Engineer: The target is a DUF559 domain-containing protein from the Parcubacteria group.

Target sequence: MDSKFLYNHKSLRDRRRDLRNNQTSAEKLLWKYISHDKILGLRFLRQYSVGPYVLDFYCSKIRLGIEVDGEIHNKEERKVYDQDRDKYLRNLDVDTIRFWNDDVLNDIKSVLDKLQNKIKSLNEK

Starting nanobody, numbered sequentially along the chain: DVQLQASGGGSVQAGGSLRLSCVASQNIYDFYTVGWYRQVPGSQRERVALIALDIIDYAGSVEGRFTISRDNAKNSIYLQMNNLKPEDSAVYYCRANGLSDYWGQGTQVTVSS

Computed backbone of the complex, before any changes:
Amino acid sequence: MDSKFLYNHKSLRDRRRDLRNNQTSAEKLLWKYISHDKILGLRFLRQYSVGPYVLDFYCSKIRLGIEVDGEIHNKEERKVYDQDRDKYLRNLDVDTIRFWNDDVLNDIKSVLDKLQNKIKSLNEK
Amino acid sequence: DVQLQASGGGSVQAGGSLRLSCVASQNIYDFYTVGWYRQVPGSQRERVALIALDIIDYAGSVEGRFTISRDNAKNSIYLQMNNLKPEDSAVYYCRANGLSDYWGQGTQVTVSS
């Protein structure tokens, strides 16, 4: 596993293709459930730009972004990037919620429950 | 509520094959994540295979031997199990996960050496 990952460029390309496909499928799956105002009557837009960042989904009425994230190879670099992104969005009064691809694909029911709870908390101010 | 009914289990010698079927009592749209899980007594259920939109995923222990499929016109999910091994013995459950989380009642697979 590790030596194949380090030396085999085809194996690395196949892994990146799989991650990209899984992320696209997870986004499509979540969209099937939230499109057409299906989640609490709210309208979400896909691929919404906020400054230098693109949110997978965004609802302007409650200023909520949804992000579906893939595998993390460097946790420290990802943590710094997420902190900068969160600070930027927070300064614009945009709140975000994140889900992993695997959580969306394996247990969309739980993802939808968490999303509904987040939406309800924002409505409570 | 959707009911899932699993069938096709039984006893088979190692190297044999079985085909499991799971029929839903009503339409579970193609965007529901469907899958097969298995459980031996005293253990947690483990994922065997799933279909989520255009993604099919297998546990490493069954890859190359098992094939999951679905037929939306028949509200059915299938698991073709080839080259069965004694460690495949378990109760197999089908699952449909979407707005709700539905589980079948299970079908026993027993593989003797």

Analyst: Every structure and outcome here comes from computational prediction, with nothing measured in a lab.

Engineer: The first round is G98P, in the nanobody's CDR3. What happens?

Analyst: Predicted affinity is far lower. The backbone of G98 hydrogen-bonds to the backbone of target K109, and with proline there is no reliable bound structure. That close approach may need glycine's small size and flexibility. Proline also has no backbone NH to donate.

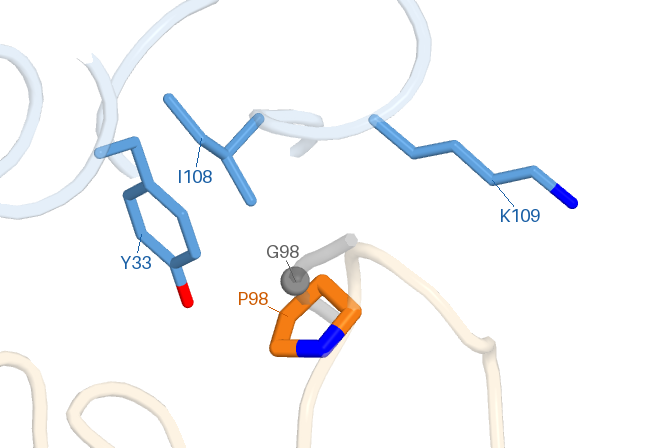
G98P beside target Y33, I108 and K109, with the old side chain in gray, the new one in orange and target residues in blue. Throughout, dashed lines are the polar contacts of just the one model drawn; the text goes by what most predictions agree on, which may be fewer bonds.

Engineer: What about its neighbor, with N97E?

Analyst: It is expected to hurt badly. N97 rests against target D107, hydrogen-bonds to it, and also bonds to the backbone of I108 and K109. The mutant finds no convincing placement. Asparagine can both donate and accept hydrogen bonds, whereas glutamate is longer, normally only accepts, and would probably be repelled by D107.

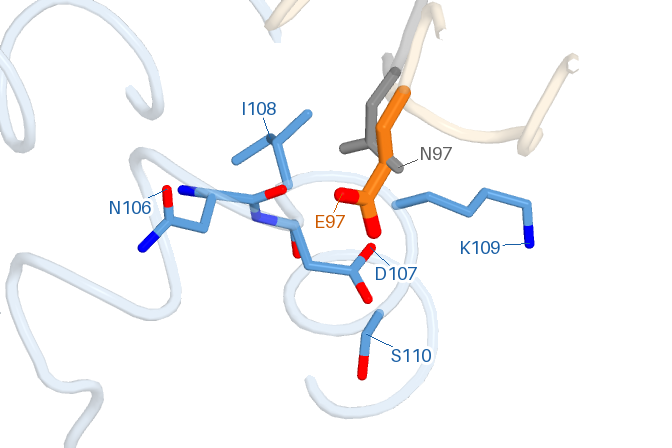
N97E overlaid on the earlier pose, with target N106, D107, I108, K109 and S110.

Engineer: How does D54N fare, in CDR2?

Analyst: Predicted affinity drops sharply. D54 hydrogen-bonds to target S25, and the asparagine version has no dependable binding mode. The two side chains are nearly the same shape, so the charged carboxylate may be the better partner for the serine hydroxyl.

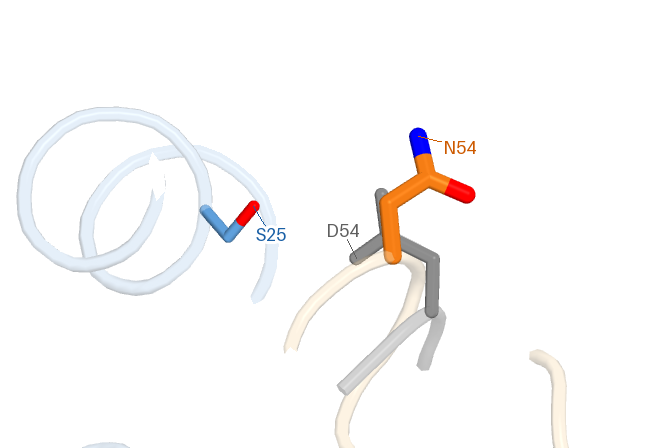
D54N with target S25.

Engineer: And S100Y, in CDR3?

Analyst: Predicted affinity is higher, and this becomes the working design. Serine only grazes target K109, and tyrosine does the same, so direct contacts don't explain the gain. An effect on the shape of the loop is possible.

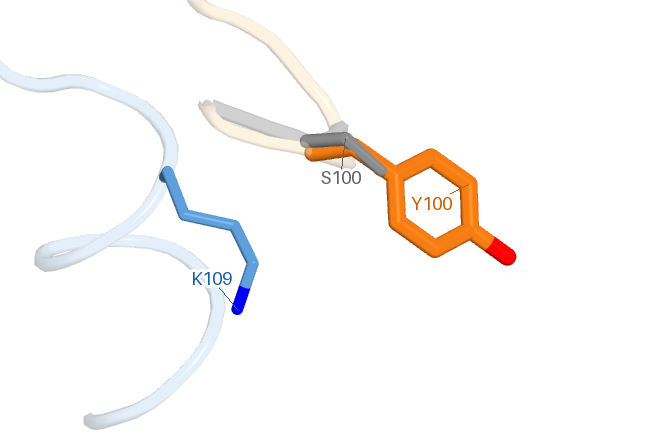
S100Y with target K109.

Engineer: With Y100 in place, what does L99D do?

Analyst: It is expected to hurt a great deal. L99 lies against target Y33, while aspartate sits by K109 and the nanobody shifts. Binder Y32 picks up target I108 and K109, and binder Y37 hydrogen-bonds to N106. But binder L50, A52 and L53 lose their respective contacts with target N106, L105 and K28. A nonpolar side chain against Y33 seems to help hold the whole nanobody in position.

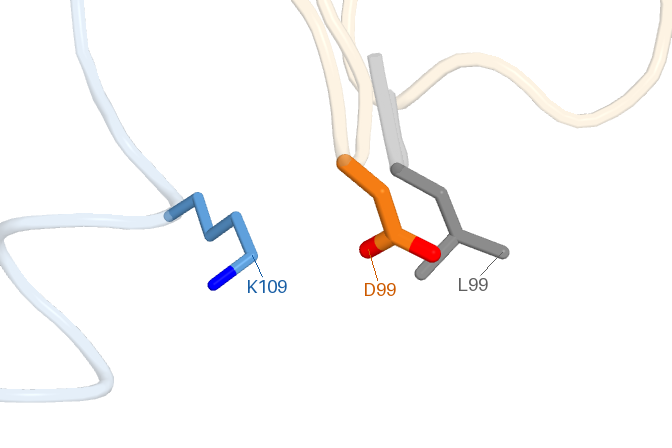
L99D with target K109, the earlier binder overlaid on the new pose.

Engineer: What comes of Y32N, in the nanobody's CDR1?

Analyst: Predicted affinity is much lower. In the working design, binder Y32 nestles against target L29, K32 and Y33, and makes a backbone hydrogen bond with Y33. With asparagine, the complex is too uncertain to read. A small amide probably cannot cover that helical surface as tyrosine does.

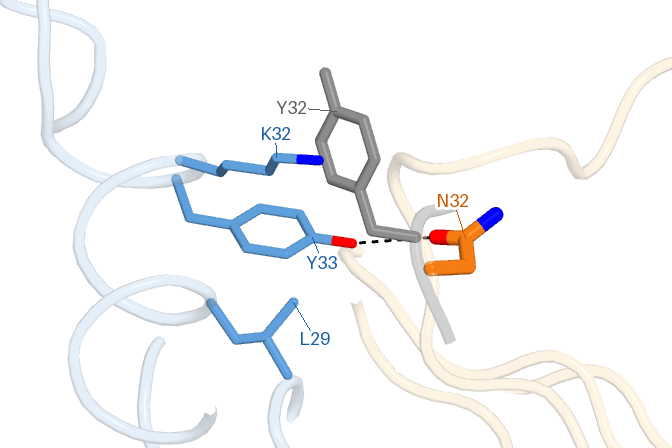
Binder Y32N with target L29, K32 and Y33.

Engineer: Back at binder position 100, how does Y100F compare?

Analyst: It is expected to hurt severely, and no trustworthy pose emerges. Only a hydroxyl is removed, from a residue that just brushes target K109. The hydroxyl may matter to the loop, but the contacts leave this result unexplained.

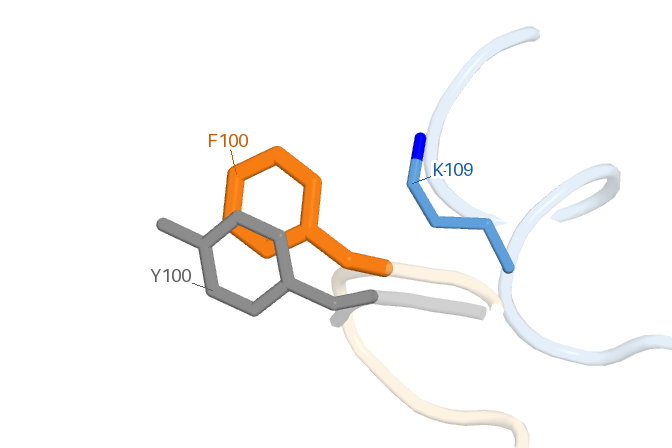
Y100F overlaid on the earlier pose, with target K109.

Engineer: What does I55Q do in CDR2?

Analyst: Predicted affinity falls steeply. I55 leans on target N21, N22 and S25, and the glutamine mutant has no clear placement. Although those neighbors are polar, the spot may suit a compact nonpolar side chain better than a long, flexible amide.

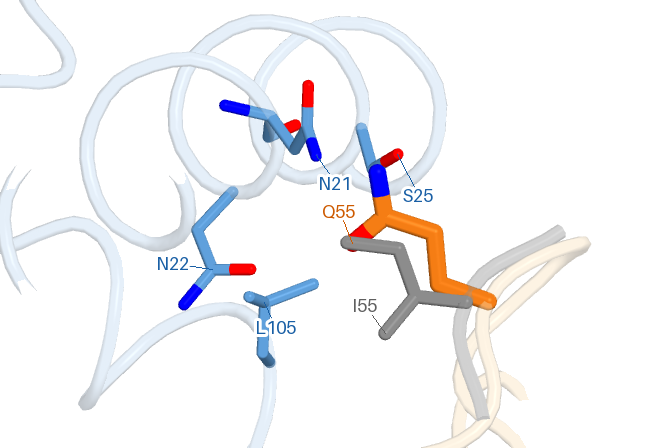
I55Q overlaid on the earlier pose, with target N21, N22, S25 and L105.

Engineer: And A52I, in the same loop?

Analyst: That is expected to hurt considerably. The methyl group of A52 touches target L105, and with isoleucine the nanobody no longer docks convincingly. Both side chains are nonpolar, so the likely problem is a lack of room for the larger one.

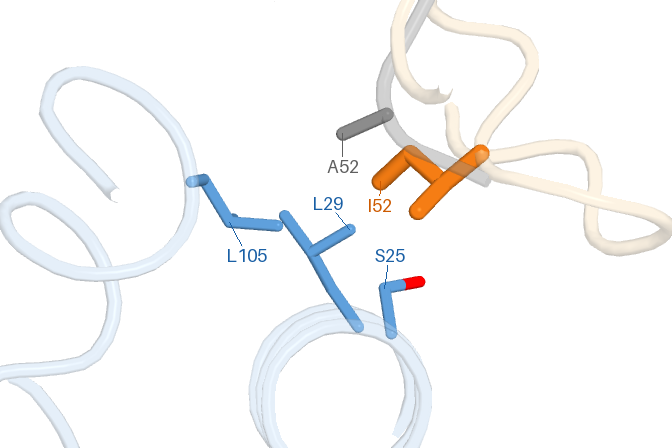
A52I with target S25, L29 and L105.

Engineer: What happens with Y32E on the binder?

Analyst: Predicted affinity is far below the working design's. The ring that met target L29, K32 and Y33 is gone, and no credible complex remains. Glutamate could in principle pair with target K32, but that apparently does not replace what tyrosine provides.

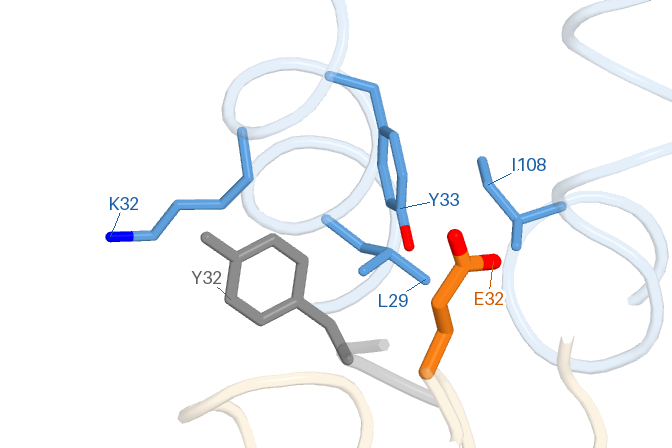
Binder Y32E with target L29, K32, Y33 and I108.

Engineer: How about Y32F at that position?

Analyst: This too is expected to hurt heavily, leaving the pose uncertain, so an aromatic ring alone is not enough. The hydrogen bond with target Y33 involves backbone, and the contacts show no clear job for the lost hydroxyl. The preference seems to be for tyrosine's particular combination of shape and polarity.

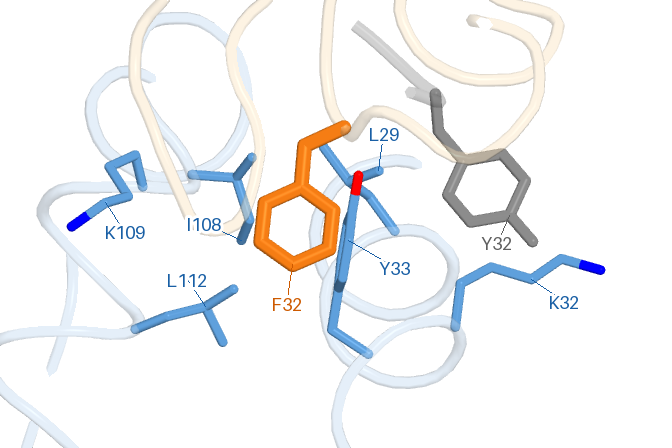
Binder Y32F overlaid on the earlier pose, with target L29, K32, Y33, I108, K109 and L112.

Engineer: What is the effect of L53M, in CDR2?

Analyst: Predicted affinity is greatly reduced. L53 fits against target K28, L29 and K32, and methionine yields no settled binding mode. Lysines offer nonpolar stems as well as charged tips, and branched leucine may fill that patch better than a straight, more flexible chain.

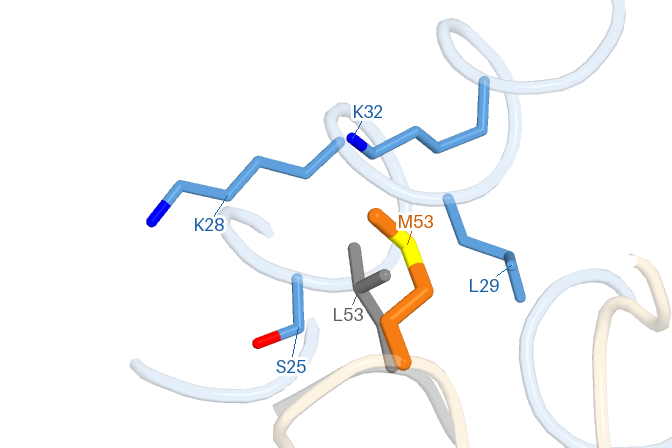
L53M overlaid on the earlier pose, with target S25, K28, L29 and K32.

Engineer: And Y32W on the binder?

Analyst: Predicted affinity is lower, though by less than with the other replacements here so far. Tryptophan only skims target Y33, giving up tyrosine's contacts with L29 and K32 and the backbone hydrogen bond. Binder N97 also loses its hydrogen bond to target D107, while binder D101 is no longer close to that like charge. The larger ring probably cannot take tyrosine's place, and the disturbance reaches CDR3.

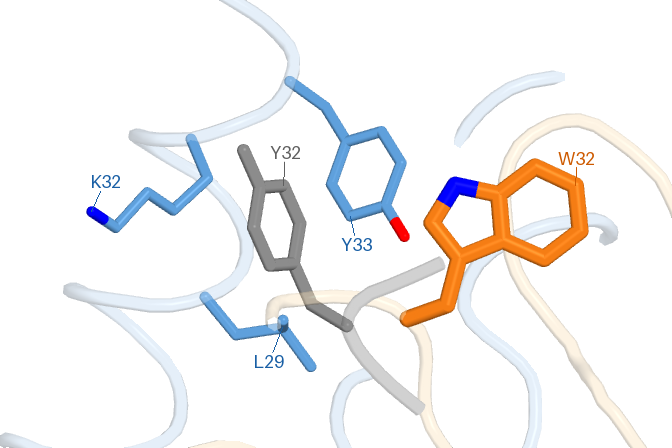
Binder Y32W with target L29, K32 and Y33.

Engineer: How does G98S turn out, in CDR3?

Analyst: It is expected to hurt a lot, with no reliable pose in which to check the backbone bond to target K109. Serine keeps the NH that proline lacks, so a missing donor cannot explain both results. More likely, the position needs glycine's backbone angles or has no space for a side chain.

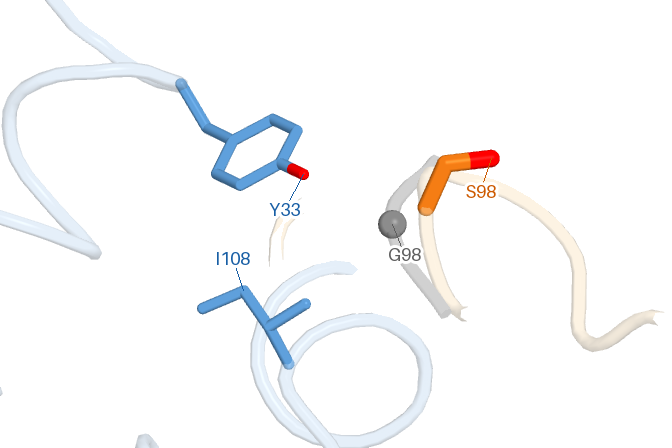
G98S overlaid on the earlier pose, with target Y33 and I108.

Engineer: What about Y32V on the binder?

Analyst: Predicted affinity is down by a wide margin, and the nanobody's placement is unresolved. Valine is probably too short to span target L29, K32 and Y33. Polar, charged, aliphatic and other aromatic side chains have now all fallen short of tyrosine here.

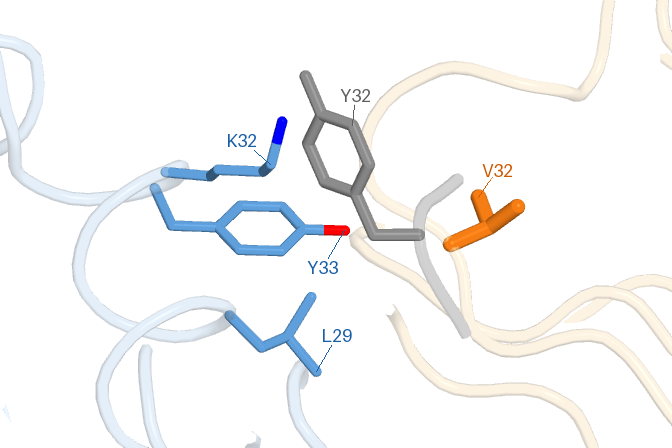
Binder Y32V with target L29, K32 and Y33.

Engineer: Nearby in CDR1, what does D30V do?

Analyst: It is expected to hurt substantially. D30 makes a backbone hydrogen bond with target Y33, while valine keeps no lasting contact with the target. Binder F31 takes up a backbone bond with Y33 instead. Aspartate may work indirectly, by setting the shape of CDR1, though the contacts hardly account for so large a loss.

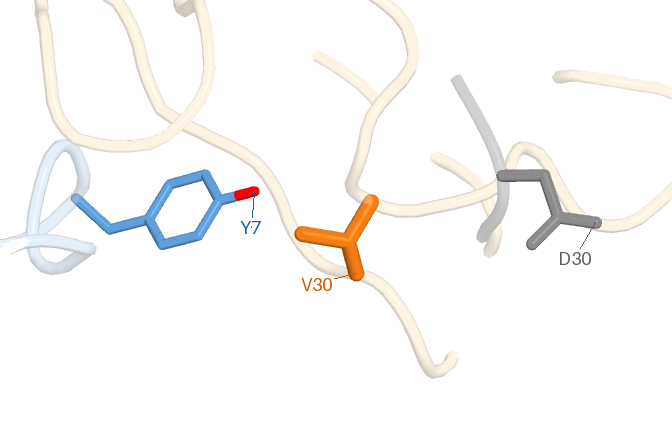
D30V with target Y7, the earlier binder overlaid on the new pose.

Engineer: And I55V, in CDR2?

Analyst: Predicted affinity goes up, so V55 joins Y100 in the working design. Isoleucine touched target N21, N22 and S25, whereas valine keeps only N22, so added contact is not the explanation. Unlike glutamine, valine stays branched and nonpolar, and its smaller size may let the loop sit more comfortably.

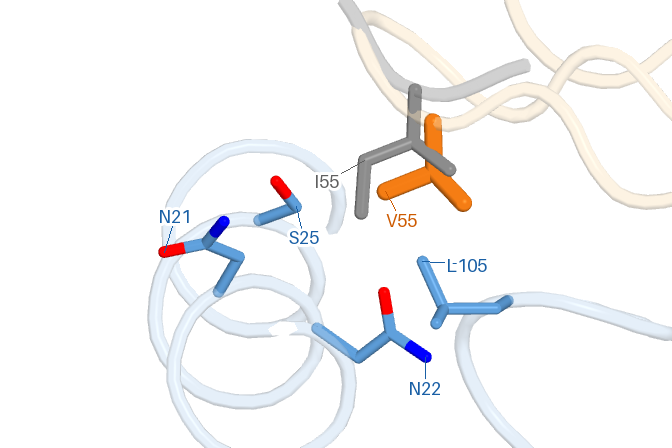
I55V with target N21, N22, S25 and L105.

Engineer: On that design, what comes of F31L in CDR1?

Analyst: Predicted affinity is lower. F31 makes only glancing contact with target Y33, while leucine settles against target K32 and Y33 and makes a backbone hydrogen bond with Y33. Binder T33 also gains a bond to the backbone of target L105. However, binder D30 loses its bond with Y33, and binder Y32 comes away from target L29 and K32. The loop seems to rearrange at the expense of more valuable contacts.

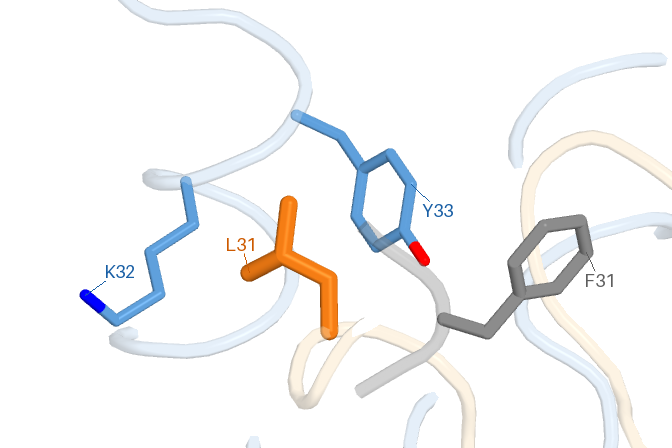
F31L with target K32 and Y33.

Engineer: Which design comes out best overall?

Analyst: The one carrying S100Y and I55V. Its predicted affinity is higher than the starting nanobody's, and its interface is modelled with confidence.

Final sequence: DVQLQASGGGSVQAGGSLRLSCVASQNIYDFYTVGWYRQVPGSQRERVALIALDVIDYAGSVEGRFTISRDNAKNSIYLQMNNLKPEDSAVYYCRANGLYDYWGQGTQVTVSS

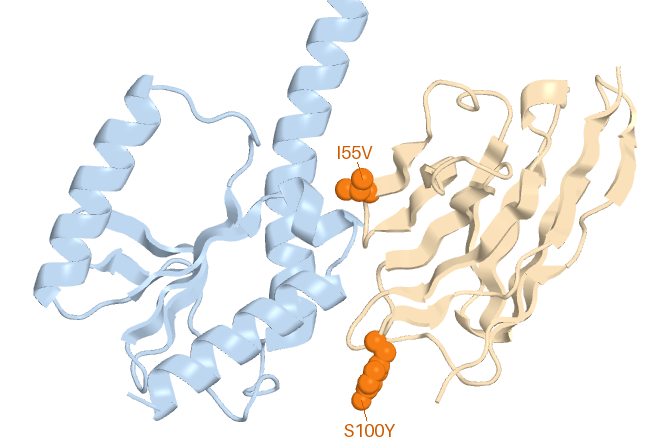
The whole final complex, with the target in pale blue, the binder in pale orange and side chains that differ from the start as orange spheres.

Engineer: So what does this target want from a binder?

Analyst: The predictions favor closely fitted contacts with two regions. One is the helical stretch from target N22 to Y33. Here they favor tyrosine at binder 32 against target L29, K32 and Y33, leucine at 53 against K28 and L29, and leucine at 99 against Y33. Aspartate at binder 54 suits target S25, and a small branched valine at 55 suits N22. Binder D30 and F31 are best kept, probably because they position CDR1.

The other region runs from target L105 to K109. It favors a small alanine at binder 52 against L105, asparagine at 97 to hydrogen-bond with D107 and the neighboring backbone, and glycine at 98 to meet the backbone of K109. Binder R95 adds a salt bridge to D107, and R47 and L50 contact N106, though no mutation tests those residues. Tyrosine is preferred at binder 100 for reasons the contacts don't reveal.

The predictions argue against extra bulk at binder 52, 55 or 98, and against negative charge at 32, 97 or 99. Even conservative swaps such as D54N, L53M, Y32F and Y100F are expected to hurt, and new contacts are not favored when they displace binder Y32 from the target's helix.